# Mutating a minibinder against a Halobacteriales DUF7344 domain-containing protein

Target sequence: MLDDQLTVLANGHRRRLLLALTEESPQTIPTVATATVETDDGDQERAIAMHHMHLPQLEDHRLIDWEQETGEVAKGPQFDAIEPLLTTLTENHTVGPAGKPPD

Starting binder, 89 residues: MSSSEKKRIKVAKKIMKKLLKLAKKYGISEKELRKRFPEIKKSEIDLNDVFEEQVKVFLEEARKSGAVKKVEKDLLPVLQLMVEADDLN

Modelled complex:
Amino acid sequence: MLDDQLTVLANGHRRRLLLALTEESPQTIPTVATATVETDDGDQERAIAMHHMHLPQLEDHRLIDWEQETGEVAKGPQFDAIEPLLTTLTENHTVGPAGKPPD
Amino acid sequence: MSSSEKKRIKVAKKIMKKLLKLAKKYGISEKELRKRFPEIKKSEIDLNDVFEEQVKVFLEEARKSGAVKKVEKDLLPVLQLMVEADDLN
Repeated sequence: MLDDQLTVLANGHRRRLLLALTEESPQTIPTVATATVETDDGDQERAIAMHHMHLPQLEDHRLIDWEQETGEVAKGPQFDAIEPLLTTLTENHTVGPAGKPPD
Repeated sequence: MSSSEKKRIKVAKKIMKKLLKLAKKYGISEKELRKRFPEIKKSEIDLNDVFEEQVKVFLEEARKSGAVKKVEKDLLPVLQLMVEADDLN
């Protein structure tokens, strides 16, 4: 439903991952262990939030297929349904190319 | 308070005001929204968390009023403001 899509896209970390998947799928997401070698606390908190909140939410909506052991994230069965809204929201600064709504 | 924190607080308050205006326009309970909206603190604001909760709460209250379809187009400019702010991170 559109309201679920709006909620998903309200968070920039989820928007950016979904945008990256439109460019190339699969993506490899750094594991929490990889992020802990960095000294920046912001990077560690983002990795924790990604693995504990964002990836599970996207998987629950079937927007991604997530292989936790490898860190690979690919488009899920419902990815095509959210892509038009994603494009509209992010291409206003570059105006959405197709602008086609989901049916 | 840092410049980044000021921007995050300003955007969070702007989004809250826009959502309350939409609620008034479409008969969504402003009282419930004010009760449920996240607190905008002067520190420890993560705009992504605040905005996500604002949208979630707003859509839940809109659903109770049967107003979701009526408001969804008007939410697009609101989400676009969040995209603009996110680009400053």

Every structure here, and every rise, fall or tie in binding, is a computational estimate rather than a measurement.

## V68I+L76D+L79V

Q: Is V68I+L76D+L79V worth making in the starting binder?

A: Probably not; predicted binding falls sharply. The mutant has no reliable placement on the target. In the starting binder's helix 4, Val68 meets target Asp3, while Leu79 and, faintly, Leu76 reach target Leu6 and Leu89. Putting a charge and a shorter side chain beside those leucines may spoil a hydrophobic fit.

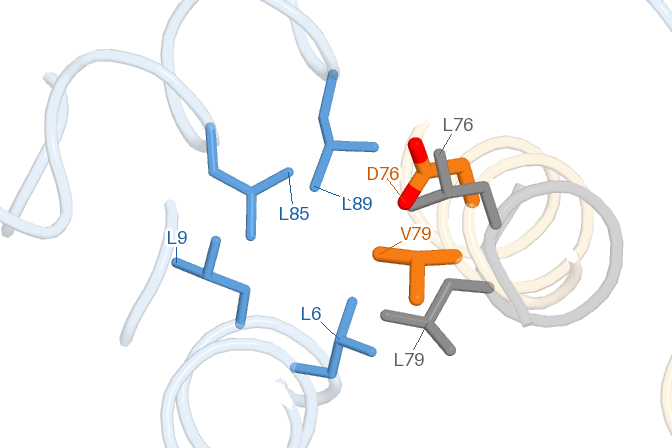
L79V and L76D near target Leu6, Leu9, Leu85 and Leu89, with old side chains gray, new ones orange and target residues blue. These views use one predicted model apiece and draw its polar contacts as dashes; a bond that most other predictions lack is treated as absent in the text.

## N48Y+E52D

Q: Is N48Y+E52D worse at binding than the current lead, the starting design?

A: No, it is predicted to be about equivalent. In binder helix 3, Tyr48 gives up asparagine's hydrogen bonds to target Gly12 and His13. Asp52 picks up the Gly12 backbone and swaps glutamate's salt bridge with target Arg14 for one with Arg15, which may compensate.

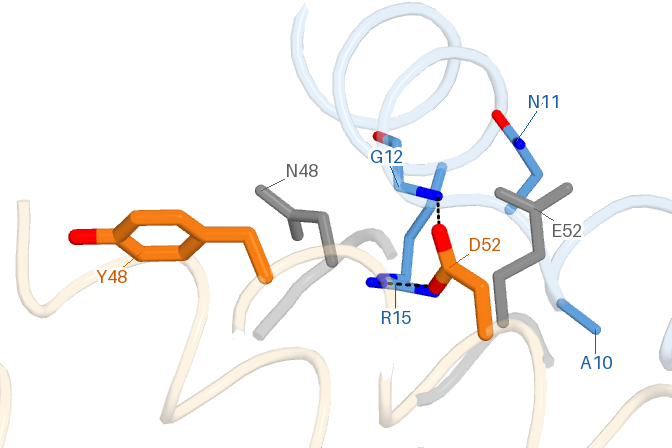
E52D and N48Y by target Ala10, Asn11, Gly12 and Arg15, with the old binder laid onto the new pose.

## P77K+L79M

Q: Does P77K+L79M help or hurt?

A: It helps predicted binding and becomes the current lead. Binder Met79 keeps leucine's contacts with target Leu6 and Leu89 and adds Leu9 and Ala10, suggesting that a longer, flexible side chain suits this patch. Position 77 makes no lasting contact either way, but removing a proline could steady helix 4, so either mutation may contribute.

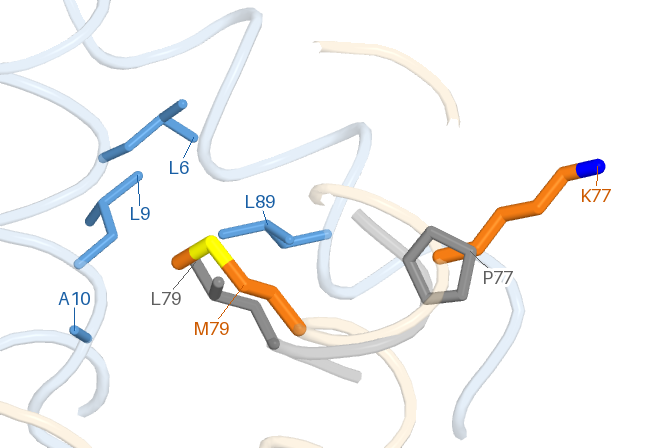
L79M and P77K with target Leu6, Leu9, Ala10 and Leu89.

## N48S+V55Y+K69M

Q: Is N48S+V55Y+K69M an upgrade?

A: More of a predicted sidegrade, so the lead stays. Binder Ser48 remains near target Asn11, Gly12 and His13 but loses the hydrogen bond to Arg16. Tyr55 spreads from target Ala10 to Leu6 and Thr7, perhaps offsetting that loss. Binder position 69 stays out of contact.

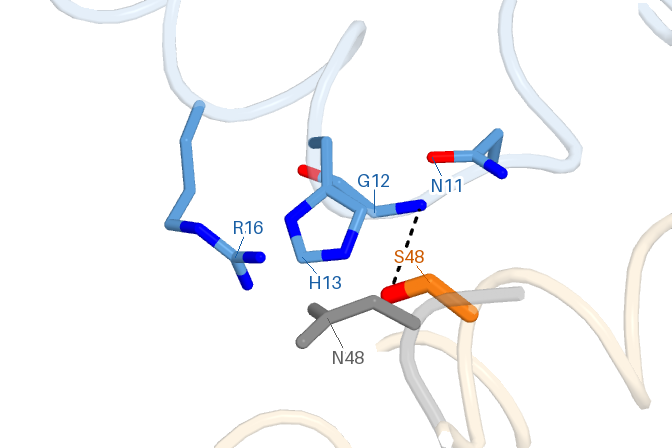
N48S beside target Asn11, Gly12, His13 and Arg16.

## K69R+L76Y+V83F

Q: Where does K69R+L76Y+V83F belong: stronger binder, weaker binder or no change?

A: Weaker binder, by prediction. Binder Arg69 is out of contact, and Tyr76 meets the same target leucines as before. Phe83 loses valine's contact with target His93, and binder Met79 loses target Leu9. Two aromatic rings may be too bulky for this face of helix 4.

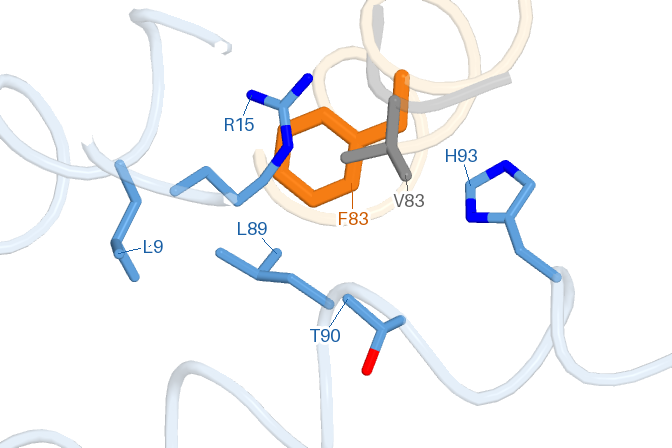
V83F among target Leu9, Arg15, Leu89, Thr90 and His93.

## D49N+V55I+Q80D

Q: Is D49N+V55I+Q80D worth adopting?

A: Probably not; binding is expected to drop. Binder Asn49 loses aspartate's hydrogen bond to target Asn11, while Ile55 simply keeps target Ala10. Asp80 loses glutamine's bond to the target Thr88 backbone and only grazes Leu89. A short, charged side chain is plausibly a poor neighbor for that leucine.

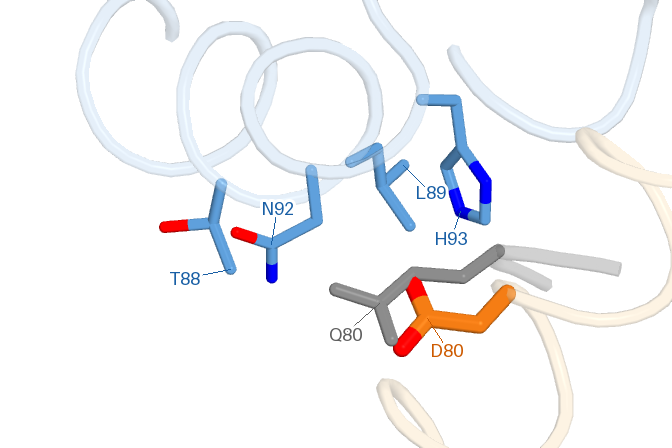
Q80D near target Thr88, Leu89, Asn92 and His93.

## D49H+K56R+V68A

Q: Does D49H+K56R+V68A bind less well than the current lead?

A: No, the prediction is roughly level, and the lead stays. Binder His49 also loses the bond to target Asn11, so that bond seems dispensable. Arg56 loosens lysine's contact with target Thr7, and Ala68 just brushes target Asp3.

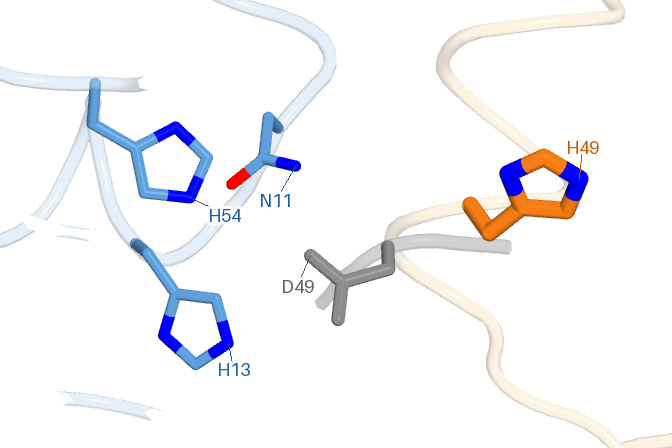
D49H with target Asn11, His13 and His54.

## N48D+L76I+Q80M

Q: Is N48D+L76I+Q80M a help or a hindrance?

A: A help to predicted binding, and it takes over as the current lead. Binder Asp48 turns a hydrogen bond with target Arg16 into a salt bridge, a natural match for this arginine-rich stretch. Ile76 keeps target Leu6 and Leu85 but releases Leu89. Met80 gives up the bond to target Thr88 and rests a nonpolar side chain against Leu89. The three mutations' shares cannot be separated.

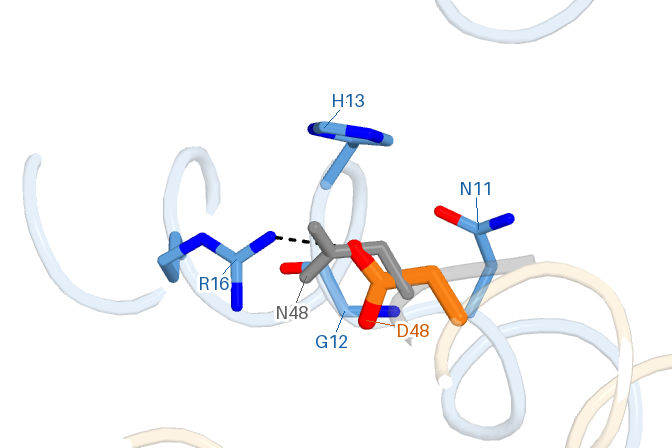
N48D beside target Asn11, Gly12, His13 and Arg16.

## D49Y+L59M+I76A

Q: Does D49Y+L59M+I76A count as an upgrade?

A: No, it is a large predicted downgrade. Binder Tyr49 loses only a faint touch on target Asn11, and Met59 still meets target Asp3. Ala76 scarcely reaches target Leu6 and Leu85, where isoleucine sat firmly, so lost hydrophobic packing is the likeliest explanation.

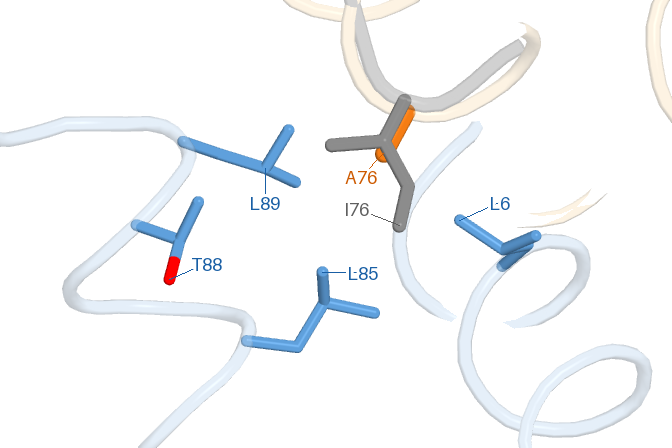
I76A facing target Leu6, Leu85, Thr88 and Leu89.

## R63M+I76N+E84K

Q: Stronger, weaker or unchanged: which bin takes R63M+I76N+E84K?

A: The weaker bin, as modelled. Binder Met63 cannot form arginine's salt bridge with target Asp3. Polar Asn76 leaves target Leu6 and Leu85 for Leu89, and position 84 stays only marginally in touch with target His93. The lost charge pair and the lost nonpolar contacts could both matter.

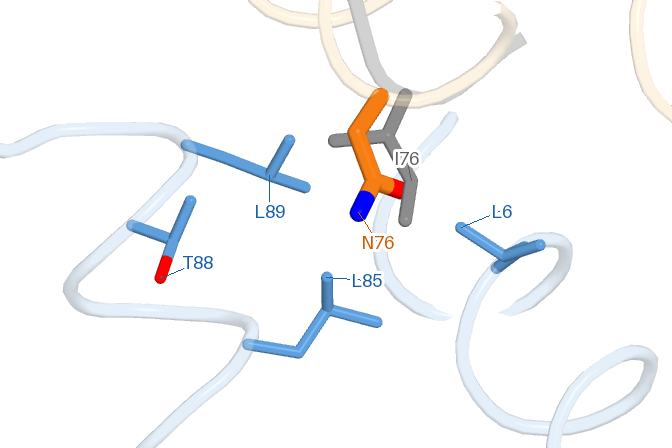
I76N near target Leu6, Leu85, Thr88 and Leu89.

## D48I+L75F+M79L

Q: Would D48I+L75F+M79L be worthwhile?

A: Probably not; a loss of binding is predicted. Binder Ile48 still lies against the target but forfeits the hydrogen bonds to Gly12 and His13 and the salt bridge to Arg16. Leu79 keeps only target Leu89, dropping Leu6 and Ala10. Phe75 makes firmer contact with target Leu6, apparently too little to compensate.

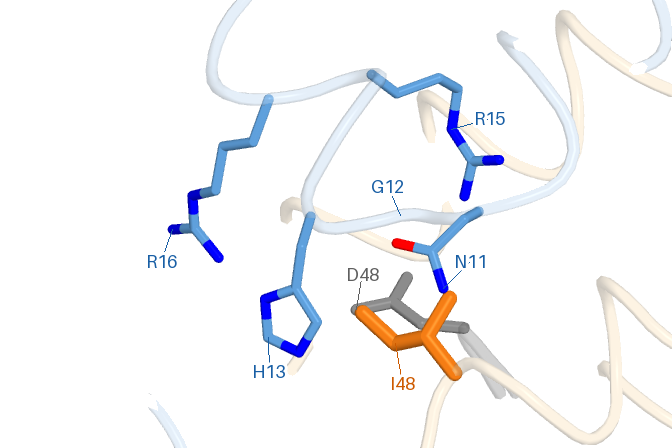
D48I with target Asn11, Gly12, His13, Arg15 and Arg16.

## I76L+M79L

Q: Is I76L+M79L a poorer binder than the current lead?

A: Yes, far poorer in the prediction. Both binder positions revert to their starting leucines. Leu76 trades target Leu6 for Leu89, and Leu79 loses Ala10 and Leu89, keeping only Leu6. Since all these side chains are hydrophobic, shape and reach seem to matter too.

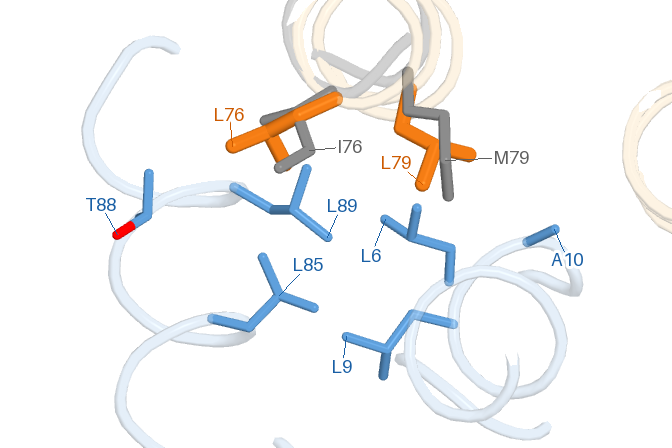
I76L and M79L against target Leu6, Leu9, Ala10, Leu85, Thr88 and Leu89.

## I28V+P38A+D87A

Q: Will I28V+P38A+D87A help or hurt?

A: It is predicted to help, and is now the current lead. Binder positions 28, in a loop, and 38, in helix 2, make no sustained target contact, and Ala87 drops a faint one with target His93. Elsewhere, binder Asp48 leaves target His13 and gains a salt bridge to Arg15, while binder Phe51 reaches target Ala10. The benefit may be indirect, through the binder's fold or seating.

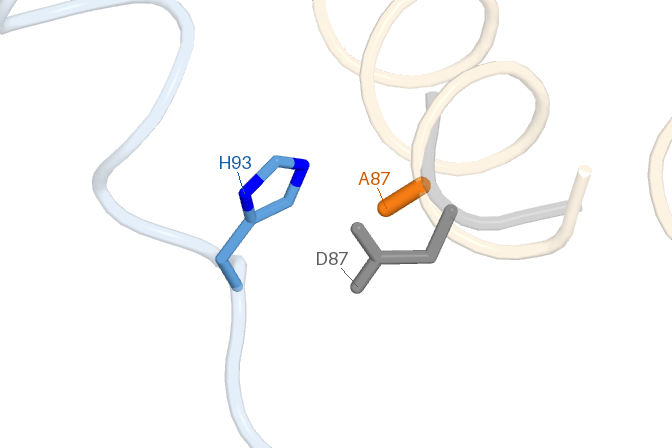
D87A near target His93, with the old binder laid onto the new pose.

## K13E+Q54Y

Q: Is K13E+Q54Y a step up?

A: No, a step down in predicted binding. Neither binder position, in helix 1 or helix 3, engages the target before or after. The binder's new contacts with target Arg15 (from Asp48) and Ala10 (from Phe51) disappear while others form, but the contacts offer no direct explanation.

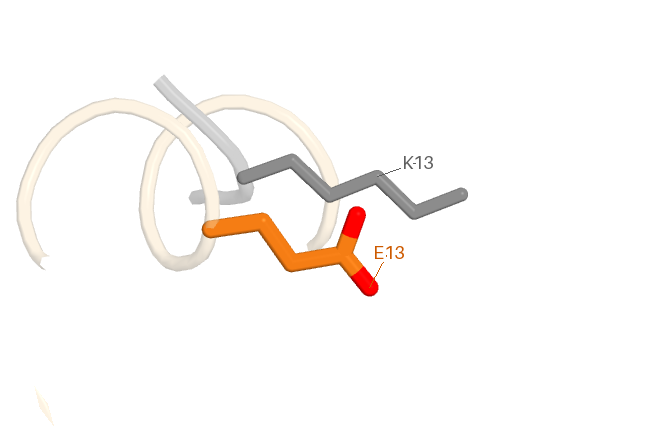
K13E, with the old binder laid onto the new pose and no target residue close enough to draw.

## D48R+E52I+D86Q

Q: Should D48R+E52I+D86Q be filed under stronger, weaker or no change?

A: Much weaker, by prediction. No dependable binding arrangement emerges. In the lead, binder Asp48 and Asp86 pair with target Arg15 and Arg16, and binder Glu52 with target Arg14. Removing all three acids and adding a positive charge probably turns attraction into repulsion.

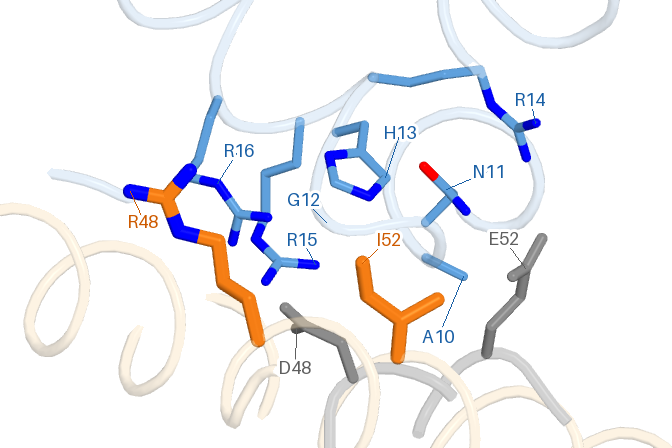
E52I and D48R by target Ala10 through Arg16, with the mutant laid onto the earlier design's pose.

## K42A+V68L

Q: Is there a case for K42A+V68L?

A: Probably not; computed binding declines. Binder position 42, in helix 2, stays clear of the target, and Leu68 gains contact with target Asp3. Binder Asp48 exchanges its bridge to target Arg15 for hydrogen bonds, and binder Phe51 leaves target Ala10. A shift in seating is possible, though the cause is unclear.

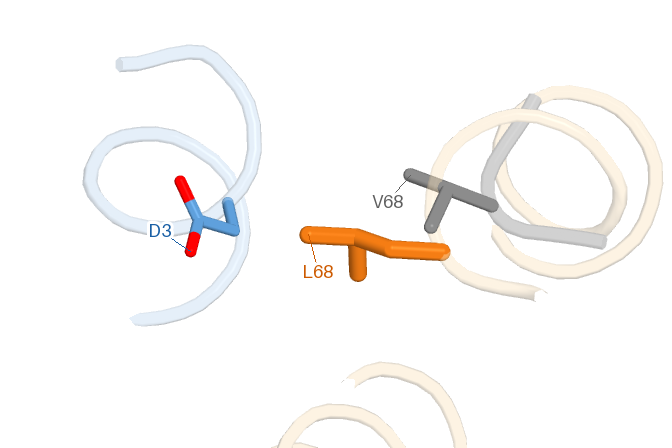
V68L beside target Asp3.

## Q54Y+E61Q

Q: Does Q54Y+E61Q fall short of the current lead?

A: No, the two are predicted to bind about equally, so the lead stays. Neither helix 3 position on the binder holds a target contact, old or new. Tolerance of Q54Y here hints, without proving it, that K13E was the liability in the earlier pair.

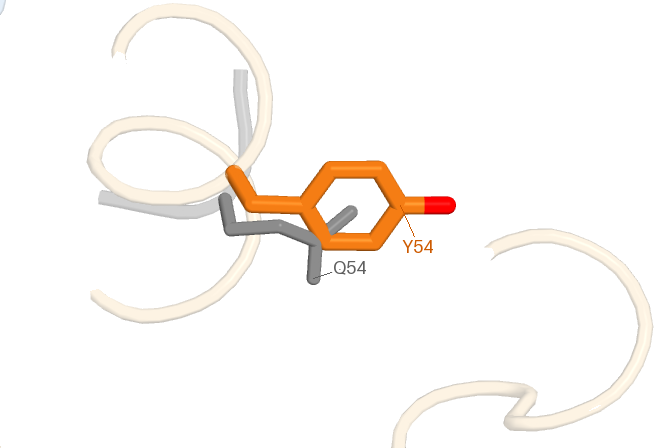
Q54Y, with no target residue near enough to draw.

## E52M+E72R+A87Q

Q: Does E52M+E72R+A87Q aid binding or harm it?

A: It harms predicted binding. Binder Arg72 replaces a like-charge encounter with target Asp3 by a salt bridge, and Gln87 hydrogen-bonds to target His93. However, Met52 loses glutamate's hydrogen bond to target Asn11 and salt bridge to Arg14, which may outweigh both gains.

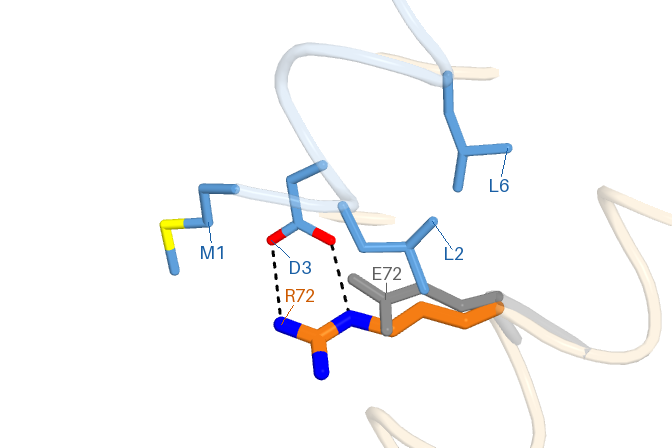
E72R with target Met1, Leu2, Asp3 and Leu6.

## What this target wants

The best design carries I28V+P38A+N48D+L76I+P77K+L79M+Q80M+D87A. It is predicted to bind far better than the start, with a confidently modelled interface.

Final sequence: MSSSEKKRIKVAKKIMKKLLKLAKKYGVSEKELRKRFAEIKKSEIDLDDVFEEQVKVFLEEARKSGAVKKVEKDLIKVMMLMVEADALN

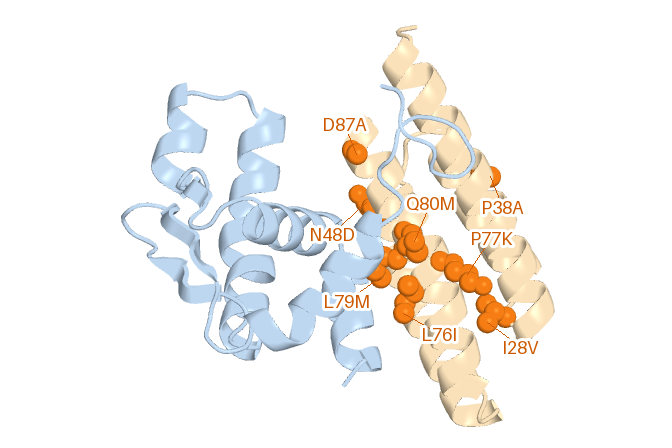
The whole final complex, with the target pale blue, the binder pale orange and side chains that differ from the start as orange spheres.

Binder helices 3 and 4 carry the interface. Because mutations came in groups, preferences at single positions are inferences.

The predictions favor acids facing the target's arginines: binder Asp48 and Asp86 for Arg15 and Arg16, and binder Glu52 for Arg14. Binder Arg63 supplies the opposite charge for target Asp3.

They also favor well-fitted nonpolar side chains. Binder Ile76 meets target Leu2 and Leu85, while Met79 spans Leu6, Leu9 and Leu89. Binder Met80 and Val83 add cover on target Leu89, and binder Phe51 and Val55 rest against target Ala10.

The predictions argue against stripping the binder's acids, placing tiny or polar residues at 76, shortening Met79, putting aspartate at 80, or installing aromatic rings at 76 and 83 together.